# A nanobody against an Actinomycetota exo-alpha-sialidase, change by change

The target is an exo-alpha-sialidase from Actinomycetota, possibly a single domain of it.

Target sequence: MVDMRNTVHPVAKNPYAAVTNSDVIVSQSFDRGHTWSAPVALALAGDQWMPWGAYDTSGRLRIGTFDRQYDAANHKYDYSVATETGSGTLAFTTSKVSTVSSDPTTGDRWFARTVNPSFPFATSFIGDYSNIAALPSGGVAAYWTDLRETACFGSRCGQGEDAFFATSP

Starting binder, a nanobody, with both chains numbered sequentially from the first residue shown: QVQLVESGGGLVRPGGSLRLSCAASGSVSNIVTTGWYRQAPGKQRELVARIISQGQKVYADSVKGRFTISRDNAKNAVYLQMNSLKPEDTAVYYCNAERNGIRKEEYWGQGTQVTVSS

Here is the predicted structure of the unmutated complex.
């Protein structure tokens, strides 16, 4: 079993970039949670939050996470998948699976809320904003909340909060 | 324990070039992220360029097309080639590395001064 800590950090629209400790920490148990390995942090620059874990069909741990490391200003985010280099090693290589970065500083996500007055979160909300699952063919499917598209209700438009997905081999 | 030593700073005229070097020594086997930051007087330290674990390079918008980060894994060295330098590039430049461990382990060099002035 993998013990993942998710440090959710709100997006800062601040000319002073906030210093945060949003790290993904991984521990594993081989005895059904009685004992745990020493935790290992994913060594990813910038902030990461809302990690999800799954084992692929080869027994390697996959961790999906929101990830700011590709944005020099530490504002925009992407979705990344960390892949264990060997089963049980807790050593990872990480790749970005989102093709467009999401910029929470350029729009008001609450606008999508206000253009759908009967709970706009419900129309744009997909659970915990992300997940990953193993594919029978190998690798994982990942999905996440993505801000790249515009959402409109009548003439009122704003930044969308949409489910996007990708596979990672 | 990782030690980072920068070199290559100096005084240069606008439009000139400099190449910064950062040599890493000590327990270097698990360094996964390396980069260059800079800090001008009275300003916050800012990222200039970074190489992440998959080899992808990230640049601040202010330096894209002018600066190139590179890494020589055999020498445990990271370089910043700075071309078309502007007075706004004047700062102390710091090498940074992150290593896997129980927590993220972050290491910094001592800094090297770059001054762009006529």
């Amino acid at each position: 079993m993998v013990d993942m800590r998710n440090t959710v950090h709100p997006v800062a629209k601040n000319p002073y970039a906030a210093v945060t400790n949003s790290d993904v920490i991984v521990s594993q148990s081989f005895d059904r949670g009685h004992t745990w390995s020493a935790p290992v942090a994913l060594a990813l620059a910038g902030d990461q939050w809302m990690p999800w874990g799954a084992y692929d069909t080869s027994g390697r741990l996959r961790i999906g996470t929101f990830d700011r490391q590709y944005d020099a200003a530490n504002h925009k985010y992407d979705y990344s998948v960390a892949t264990e280099t060997g089963s049980g090693t807790l050593a990872f290589t990480t790749s970005k699976v989102s093709t467009v970065s999401s910029d929470p500083t350029t729009g008001d996500r609450w606008f999508a809320r206000t253009v759908n007055p009967s709970f706009p979160f419900a129309t744009s909300f997909i659970g915990d904003y992300s997940n990953i699952a193993a594919l029978p063919s190998g690798g994982v499917a990942a999905y996440w909340t993505d801000l790249r598209e515009t959402a409109c209700f009548g003439s009122r438009c704003g930044q969308g909060e949409d489910a996007f997905f990708a596979t990672s081999p | 324990q990782v030690q980072l030593v920068e070199s290559g700073g100096g005084l240069v005229r606008p439009g000139g070039s400099l190449r910064l070097s950062c040599a890493a020594s000590g327990s270097v086997s698990n360094i996964v992220t390396t980069g260059w930051y800079r800090q001008a007087p009275g300003k916050q330290r800012e990222l200039v360029a970074r190489i992440i674990s998959q080899g992808q390079k990230v640049y601040a918008d202010s330096v894209k097309g002018r600066f190139t980060i590179s890494r020589d894994n055999a020498k445990n060295a990271v370089y910043l080639q700075m071309n078309s330098l502007k007075p706004e590039d004047t700062a102390v430049y710091y090498c940074n590395a992150e290593r896997n461990g129980i927590r993220k382990e972050e290491y910094w060099g001592q800094g090297t001064q770059v001054t762009v002035s006529s």

Nothing here was measured in a laboratory; the structures and the effects on binding are all computational predictions.

## 1. V32->I and R50->A

The first variant made two changes to the starting nanobody, which was the first incumbent. In CDR1, V32->I added one carbon to a side chain that rested against the target's A43. In CDR2, R50->A removed a long, positively charged side chain that lay against the target's A45 and hydrogen-bonded to the backbone of its Q69.

The predicted effect was strongly negative, and the incumbent stayed. The model found no placement it could trust, so there were no new contacts to read for either residue. Alanine cannot make the hydrogen bond that R50 made, which probably mattered more than the small change at V32, although the two were not separated.

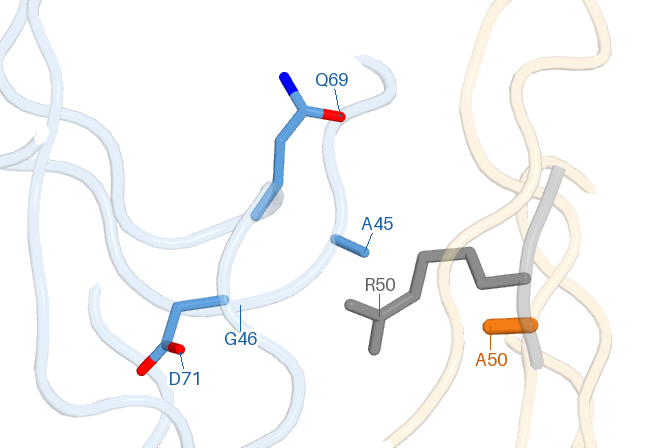
Close-up of R50->A near target residues A45, G46, Q69 and D71, with the old side chain in gray, the new one in orange and the target's residues in blue. The close-ups each come from a single predicted structure, whose polar contacts are dashed; the description keeps to bonds found in a majority of the models.

## 2. Y59->F and E98->L

Y59, late in CDR2, only grazed the target's A72, and Y59->F removed its hydroxyl while keeping the ring. E98, in CDR3, had slight contact with the target's L44 and A45, and E98->L replaced its negative charge with a greasy, branched side chain.

This variant ranked far higher than the incumbent and took its place, so F59 and L98 were both carried forward. F59 still just grazed A72. L98, however, now sat firmly against A43, L44 and A45 of the target. A nonpolar side chain suits that nonpolar patch better than a carboxylate does, so E98->L was the likelier source of the gain, though the pair was tested together.

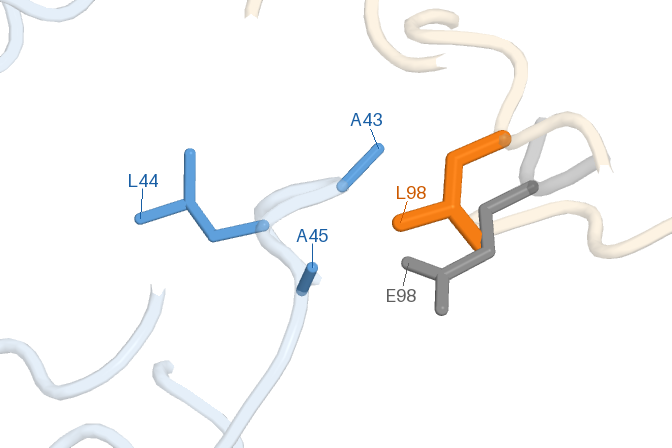
Close-up of E98->L beside target residues A43, L44 and A45.

## 3. N100->Y and R103->F

Both changes fell in CDR3. N100 rested against the target's A43, and N100->Y put a large aromatic ring there. R103 had only marginal contact with the target's A41, and R103->F exchanged its charge for another ring.

Predicted binding was weaker, and the incumbent was kept. Y100 still lay against A43 and even gained a hydrogen bond to the backbone of the target's F92, while F103 touched A41 as lightly as R103 had. The extra bond evidently did not pay for the changes. One possible reason is the added bulk at position 100, but the contacts do not settle which residue was at fault.

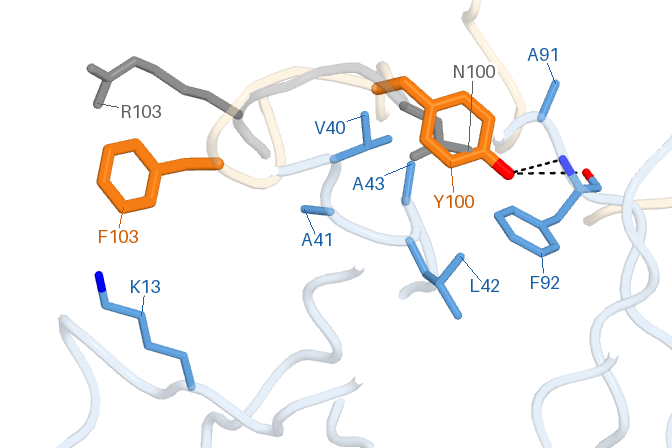
Close-up of N100->Y and R103->F, with the old binder laid onto the new pose, near target residues V40, A41, L42, A43 and F92.

## 4. R50->F and I52->T

This variant returned to R50, still lying against the target's A45 and hydrogen-bonded to the backbone of Q69, and R50->F gave it a flat, uncharged ring. Its CDR2 neighbor I52 packed against the target's Q69 and Y70, and I52->T made that side chain smaller and more polar.

Predicted affinity was far lower, and neither change was kept. No reliable pose emerged, so the fate of the individual contacts is unknown. Phenylalanine has bulk but no group that could replace arginine's hydrogen bond, which is a plausible reason for the loss. I52->T may have contributed as well.

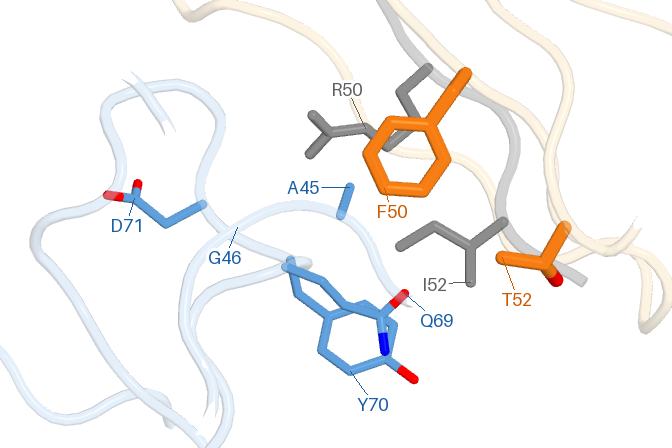
Close-up of R50->F and I52->T around target residues A45, G46, Q69, Y70 and D71.

## 5. T33->R and S53->L

Here two lightly engaged residues were enlarged. T33, in CDR1, brushed the target's A45, and T33->R made it long and positively charged. S53, in CDR2, brushed the target's T94, and S53->L made it bulkier and nonpolar.

The variant ranked far lower, leaving the incumbent unchanged. The model could not place it with confidence. Small side chains at an interface are sometimes small because little room is available, and either larger residue might have disturbed the fit. With both changed at once, the cause cannot be assigned.

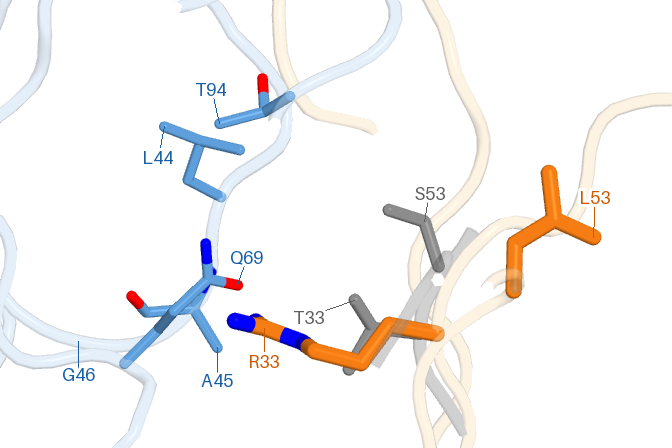
Close-up of T33->R and S53->L, with the variant laid onto the earlier design's pose, near target residues L44, A45, G46, Q69 and T94.

## 6. L98->E and I102->F

L98->E restored the original glutamate in CDR3, where the incumbent's leucine sat against the target's A43, L44 and A45. Further along the same loop, I102 lightly touched the target's V40 and A41, and I102->F replaced it with a larger aromatic residue.

The changes were predicted to weaken binding greatly, and L98 and I102 both stayed. E98 kept its contact with A45 but lost those with A43 and L44. F102 reached slightly more of the target, grazing A38 and P39 as well as V40 and A41. Putting a charged group back against a nonpolar patch is the likeliest explanation, and it agrees with the earlier gain from E98->L, though I102->F may have played a part.

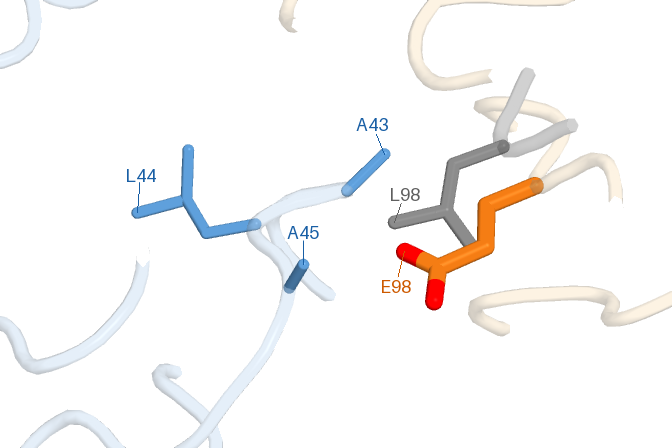
Close-up of L98->E beside target residues A43, L44 and A45.

## 7. R50->H and F59->W

R50->H was a gentler substitution at the CDR2 arginine, since histidine can still form hydrogen bonds. The old R50 lay against the target's A45 and bonded to the backbone of Q69. F59->W enlarged the ring that just grazed the target's A72.

Even so, predicted binding was far weaker, and the incumbent held. H50 did keep a hydrogen bond to the backbone of Q69, but its contact with A45 was gone. W59 touched A72 no more than F59 had. Histidine is shorter than arginine and often uncharged, so the single bond it preserved was probably not a full replacement. The wider ring at position 59 remains a possible contributor.

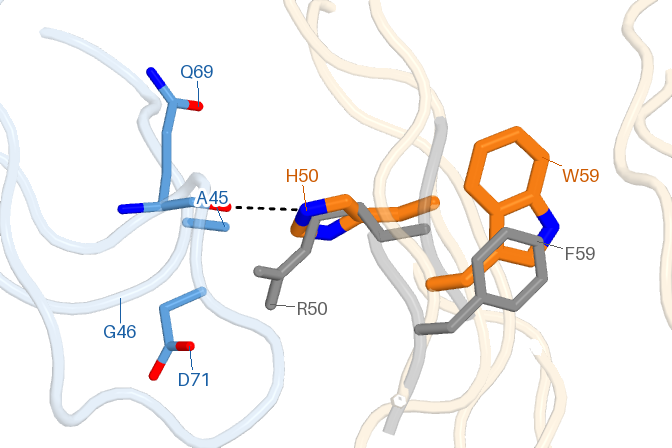
Close-up of R50->H and F59->W near target residues A45, G46, Q69 and D71.

## 8. I52->W and I102->A

I52, packed against the target's Q69 and Y70 from CDR2, became a much larger aromatic residue through I52->W. I102, which made slight contact with the target's V40 and A41 from CDR3, was cut back to a single methyl group by I102->A.

The predicted effect was strongly negative, and both isoleucines remained. There was no dependable pose, so no new contacts could be described. Tryptophan may have been too large for the space beside Q69 and Y70, but that is only an inference, and the loss of I102 was not tested separately.

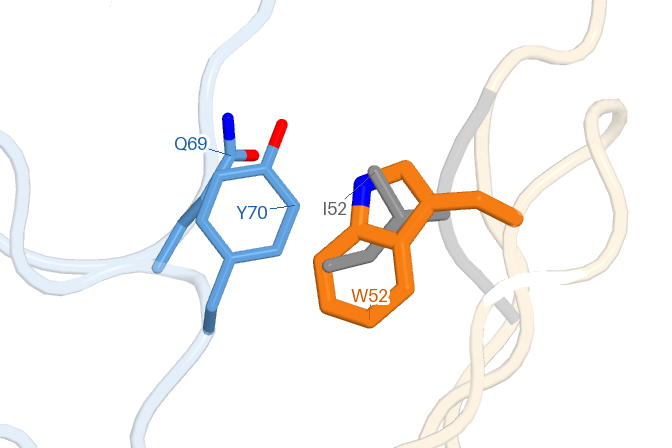
Close-up of I52->W beside target residues Q69 and Y70.

## 9. F59->Y and N100->D

F59->Y restored the starting tyrosine in CDR2, next to the target's A72, which F59 only grazed. N100->D kept nearly the same size in CDR3 but added a negative charge where N100 rested against the target's A43.

Predicted affinity was essentially unchanged, so the incumbent stayed. Y59 grazed A72 as before, and D100 still lay against A43. Elsewhere, the binder's I102 formed a backbone-to-backbone hydrogen bond with the target's A41, and K104 packed against D23. Those gains brought no visible benefit. The level result suggests that the hydroxyl at position 59 matters little, unless the two changes offset each other.

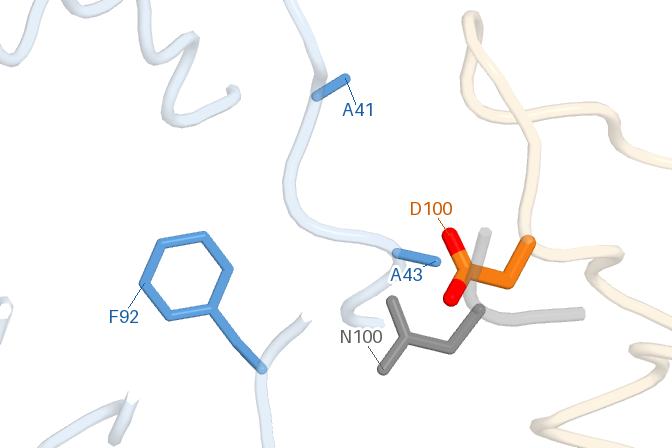
Close-up of N100->D near target residues A41, A43 and F92.

## 10. V58->R and N100->D

V58, in CDR2, packed its compact, nonpolar side chain against the target's Y70 and A72, and V58->R replaced it with a long, charged one. N100->D appeared again in CDR3, where N100 rested against the target's A43.

This variant ranked far lower, and nothing was carried forward. The model gave no trustworthy placement. Because N100->D had just been part of a level result, V58->R is the stronger suspect: a bulky charged group is a poor substitute for a small nonpolar one against Y70 and A72. That remains an inference, since V58->R was not tried alone.

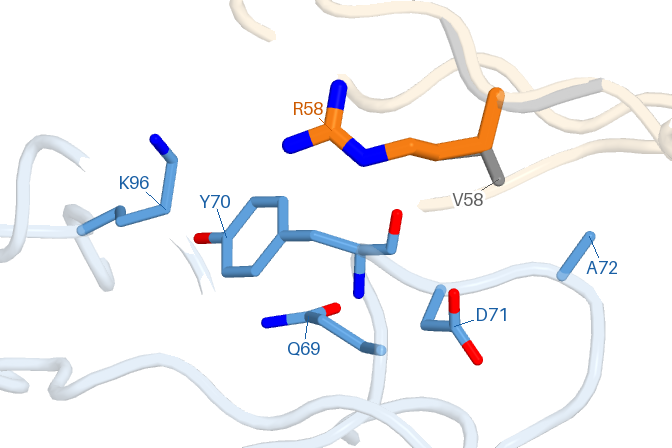
Close-up of V58->R, with the variant laid onto the earlier design's pose, near target residues Q69, Y70, D71, A72 and K96.

## 11. I52->N and N100->G

I52->N put a polar amide in CDR2 in place of the isoleucine packed against the target's Q69 and Y70. N100->G removed the CDR3 side chain that rested against the target's A43.

Predicted binding was stronger, and this variant became the incumbent, carrying N52 and G100 forward. The direct contacts of both residues actually shrank: N52 only grazed Q69, and G100 only grazed A43. Meanwhile, the binder's Q54 was seen hydrogen-bonding to the backbone of the target's T94, which may have helped. Otherwise the contacts do not explain the gain, and it cannot be divided between the two changes.

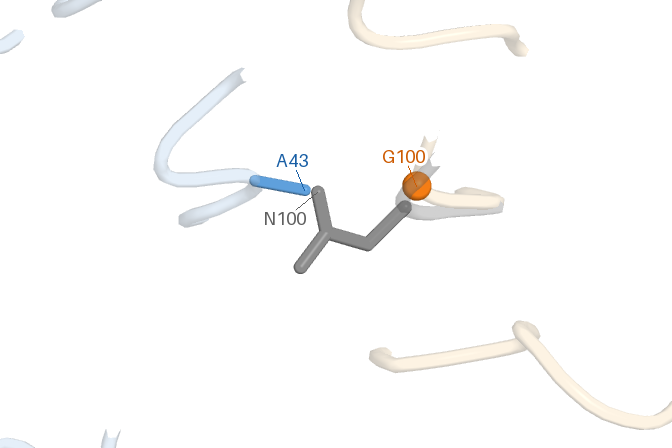
Close-up of N100->G, with the old binder laid onto the new pose, beside target residue A43.

## 12. L98->R and G101->N

In the new incumbent, L98 sat against the target's A45 from CDR3, and L98->R made that residue long and positively charged. G101 formed a backbone-to-backbone hydrogen bond with the target's A41, and G101->N added a polar side chain to a residue that had none.

Predicted affinity fell sharply, and the incumbent was retained. No convincing pose was found. Arginine, like glutamate before it, brought charge to a nonpolar patch, a likely reason for the loss. G101->N could also have disturbed the loop.

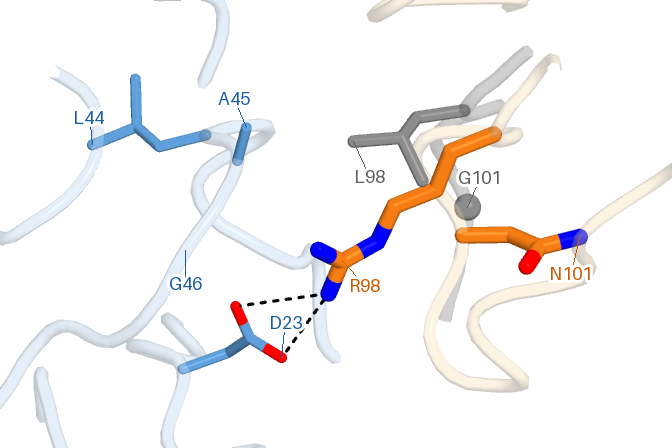
Close-up of L98->R and G101->N near target residues D23, L44, A45 and G46.

## 13. G101->S and R103->Y

G101->S made a smaller addition at the CDR3 glycine whose backbone bonded to that of the target's A41. R103->Y replaced an arginine that barely met A41 with an aromatic residue.

The variant ranked level with the incumbent, which therefore stayed. S101 kept the backbone bond to A41, and Y103 lightly touched I25 as well as A41. Other binder residues also gained contacts: R50 hydrogen-bonded to the backbone of the target's D71, Q56 packed against Y70, and I102 against P39. Why these additions did not improve the prediction is not clear from the contacts. Serine's small size may explain why it was tolerated at position 101.

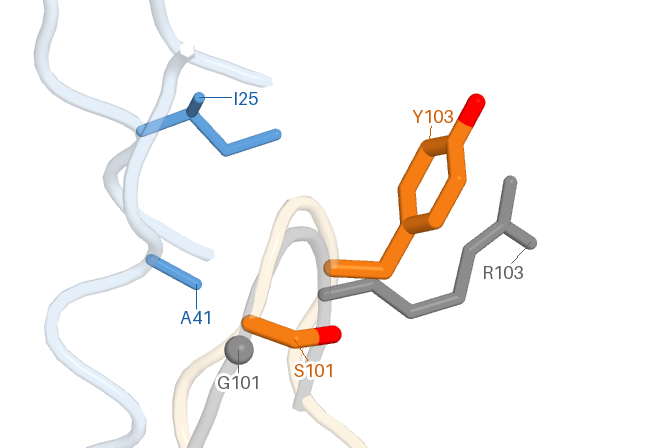
Close-up of G101->S and R103->Y near target residues I25 and A41.

## 14. V32->K and I102->R

Both changes replaced a nonpolar residue with a long, positively charged one. V32, in CDR1, rested against the target's A43. I102, in CDR3, made slight contact with the target's I25, P39, V40 and A41.

The pair was predicted to strengthen binding, and the variant became the incumbent with K32 and R102 in place. The new contacts were modest: K32 grazed L42 and A43, and R102 grazed I25, A38, P39 and A41. No new salt bridge appeared, so the contacts do not explain the improvement, nor do they show which change deserves credit.

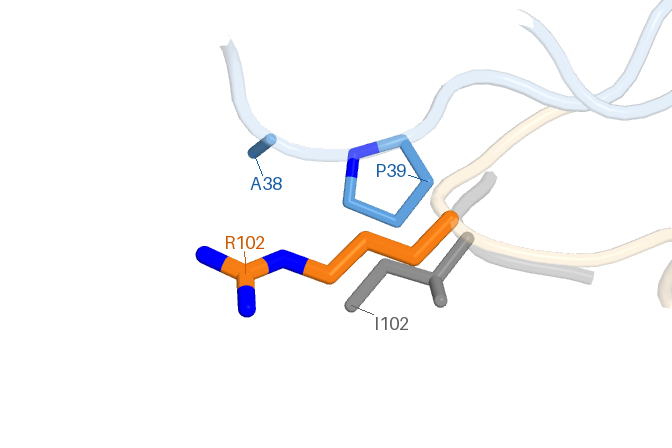
Close-up of I102->R beside target residues A38 and P39.

## 15. R50->E and V58->W

R50->E reversed the charge of the CDR2 arginine that lay against the target's A45 and hydrogen-bonded to the backbone of Q69. V58->W put a very large ring where valine packed against the target's Y70 and A72.

Predicted binding was far weaker, and the incumbent was unchanged. The model again reached no reliable placement. Glutamate is shorter than arginine and carries the opposite charge, while tryptophan is much bulkier than valine. Either could plausibly have upset this region, and the result does not distinguish them.

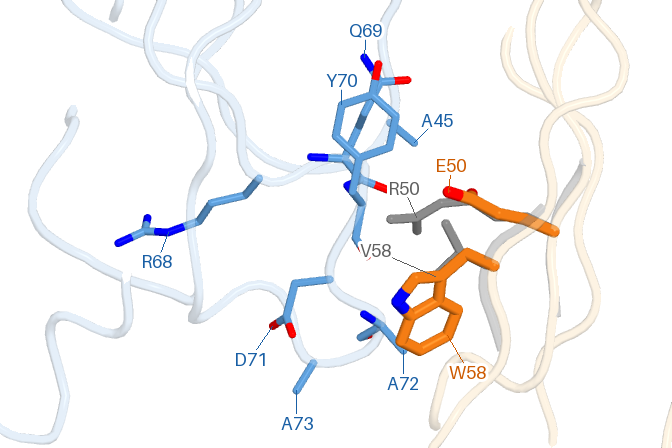
Close-up of V58->W and R50->E, with the variant laid onto the earlier design's pose, near target residues A45, Q69, Y70, D71 and A72.

## 16. R99->I and R102->F

Two CDR3 arginines became nonpolar. R99 only brushed the target's A43, and R99->I kept some bulk without the charge. R102, newly part of the incumbent, grazed the target's I25, A38, P39 and A41, and R102->F replaced it with an aromatic ring.

There was no meaningful difference in predicted affinity, so both arginines stayed. I99 still brushed A43, while F102 packed more firmly against A38. That fuller nonpolar contact may have balanced the loss of positive charge, although the level result could also hide opposing effects.

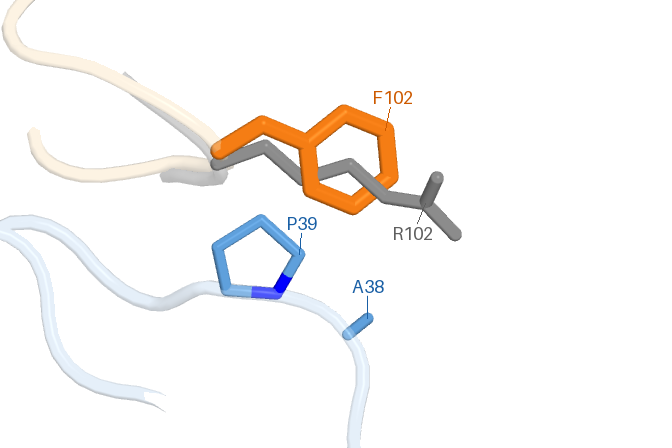
Close-up of R102->F beside target residues A38 and P39.

## 17. V58->A and R99->Y

V58->A trimmed the CDR2 valine that packed against the target's Y70 and A72. R99->Y exchanged the CDR3 arginine that brushed the target's A43 for an aromatic residue.

The variant ranked lower, and the incumbent stood. A58 still met Y70 and A72, and Y99 still brushed A43. The binder's R50 packed against Q69 and bonded to the backbone of D71, and N52 hydrogen-bonded to Q69, yet these gains did not rescue the prediction. Alanine offers less nonpolar surface than valine, which may account for the loss, but R99->Y could share the blame.

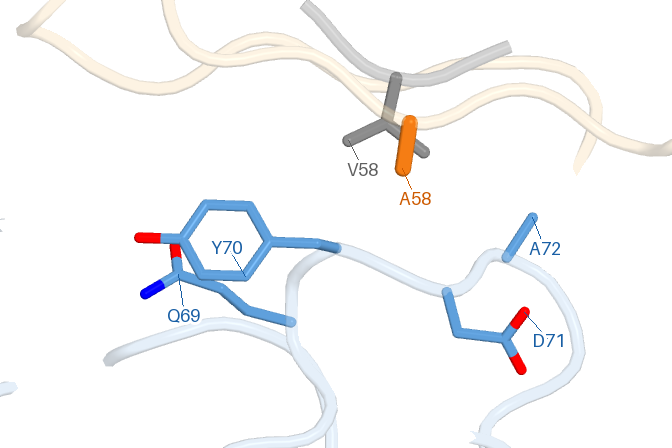
Close-up of V58->A near target residues Q69, Y70, D71 and A72.

## The final design

The best design overall was the incumbent formed by V32->K and I102->R. It also carried Y59->F, E98->L, I52->N and N100->G, and it ranked far higher than the starting nanobody in predicted binding. Its predicted interface was a confident one.

Final binder sequence: QVQLVESGGGLVRPGGSLRLSCAASGSVSNIKTTGWYRQAPGKQRELVARINSQGQKVFADSVKGRFTISRDNAKNAVYLQMNSLKPEDTAVYYCNALRGGRRKEEYWGQGTQVTVSS

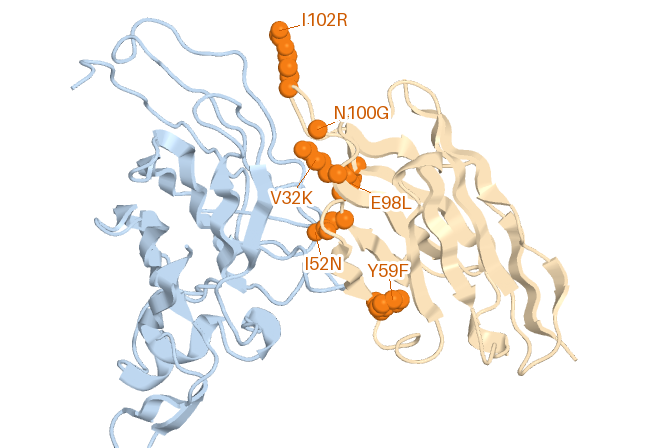
The whole final complex, with the target in pale blue, the binder in pale orange and the side chains that differ from the start shown as orange spheres.

## What this target wants from a binder

The predictions favor keeping arginine at binder position 50. It lies against the target's A45 and hydrogen-bonds to the backbone of Q69. Alanine, phenylalanine, histidine and glutamate all came out far worse, though each arrived with a second change.

At position 98 they favor a nonpolar side chain facing the target's A43 to A45 stretch. Leucine accompanied a large gain, while glutamate and arginine accompanied large losses. At position 58, a compact nonpolar residue against Y70 and A72 looks best: valine outperformed alanine, arginine and tryptophan, again in paired tests.

Positions 52 and 100 appear not to need large contacts. Asparagine at 52 and glycine at 100 came with a gain, whereas tryptophan at 52 and tyrosine at 100 appeared in weaker variants. Position 101 accepted serine, which kept the backbone bond to A41. Position 102 is harder to read, since arginine and phenylalanine ranked level there, each with a partner change. Lysine at 32 was part of a gain, but its own share is unknown.

K104 has a salt bridge with the target's D23 and hydrogen bonds to the backbone of L44 and G46. L47 packs against A72, and Q54 against T93, with a hydrogen bond to the backbone of T94. None of these three was varied, so keeping them is a sensible precaution rather than a tested rule.

What to avoid, on these predictions, is charge against the A43 to A45 patch at position 98, loss of the arginine at 50, and oversized or charged residues at 58. Extra contacts alone were a poor guide: several variants gained them without ranking higher.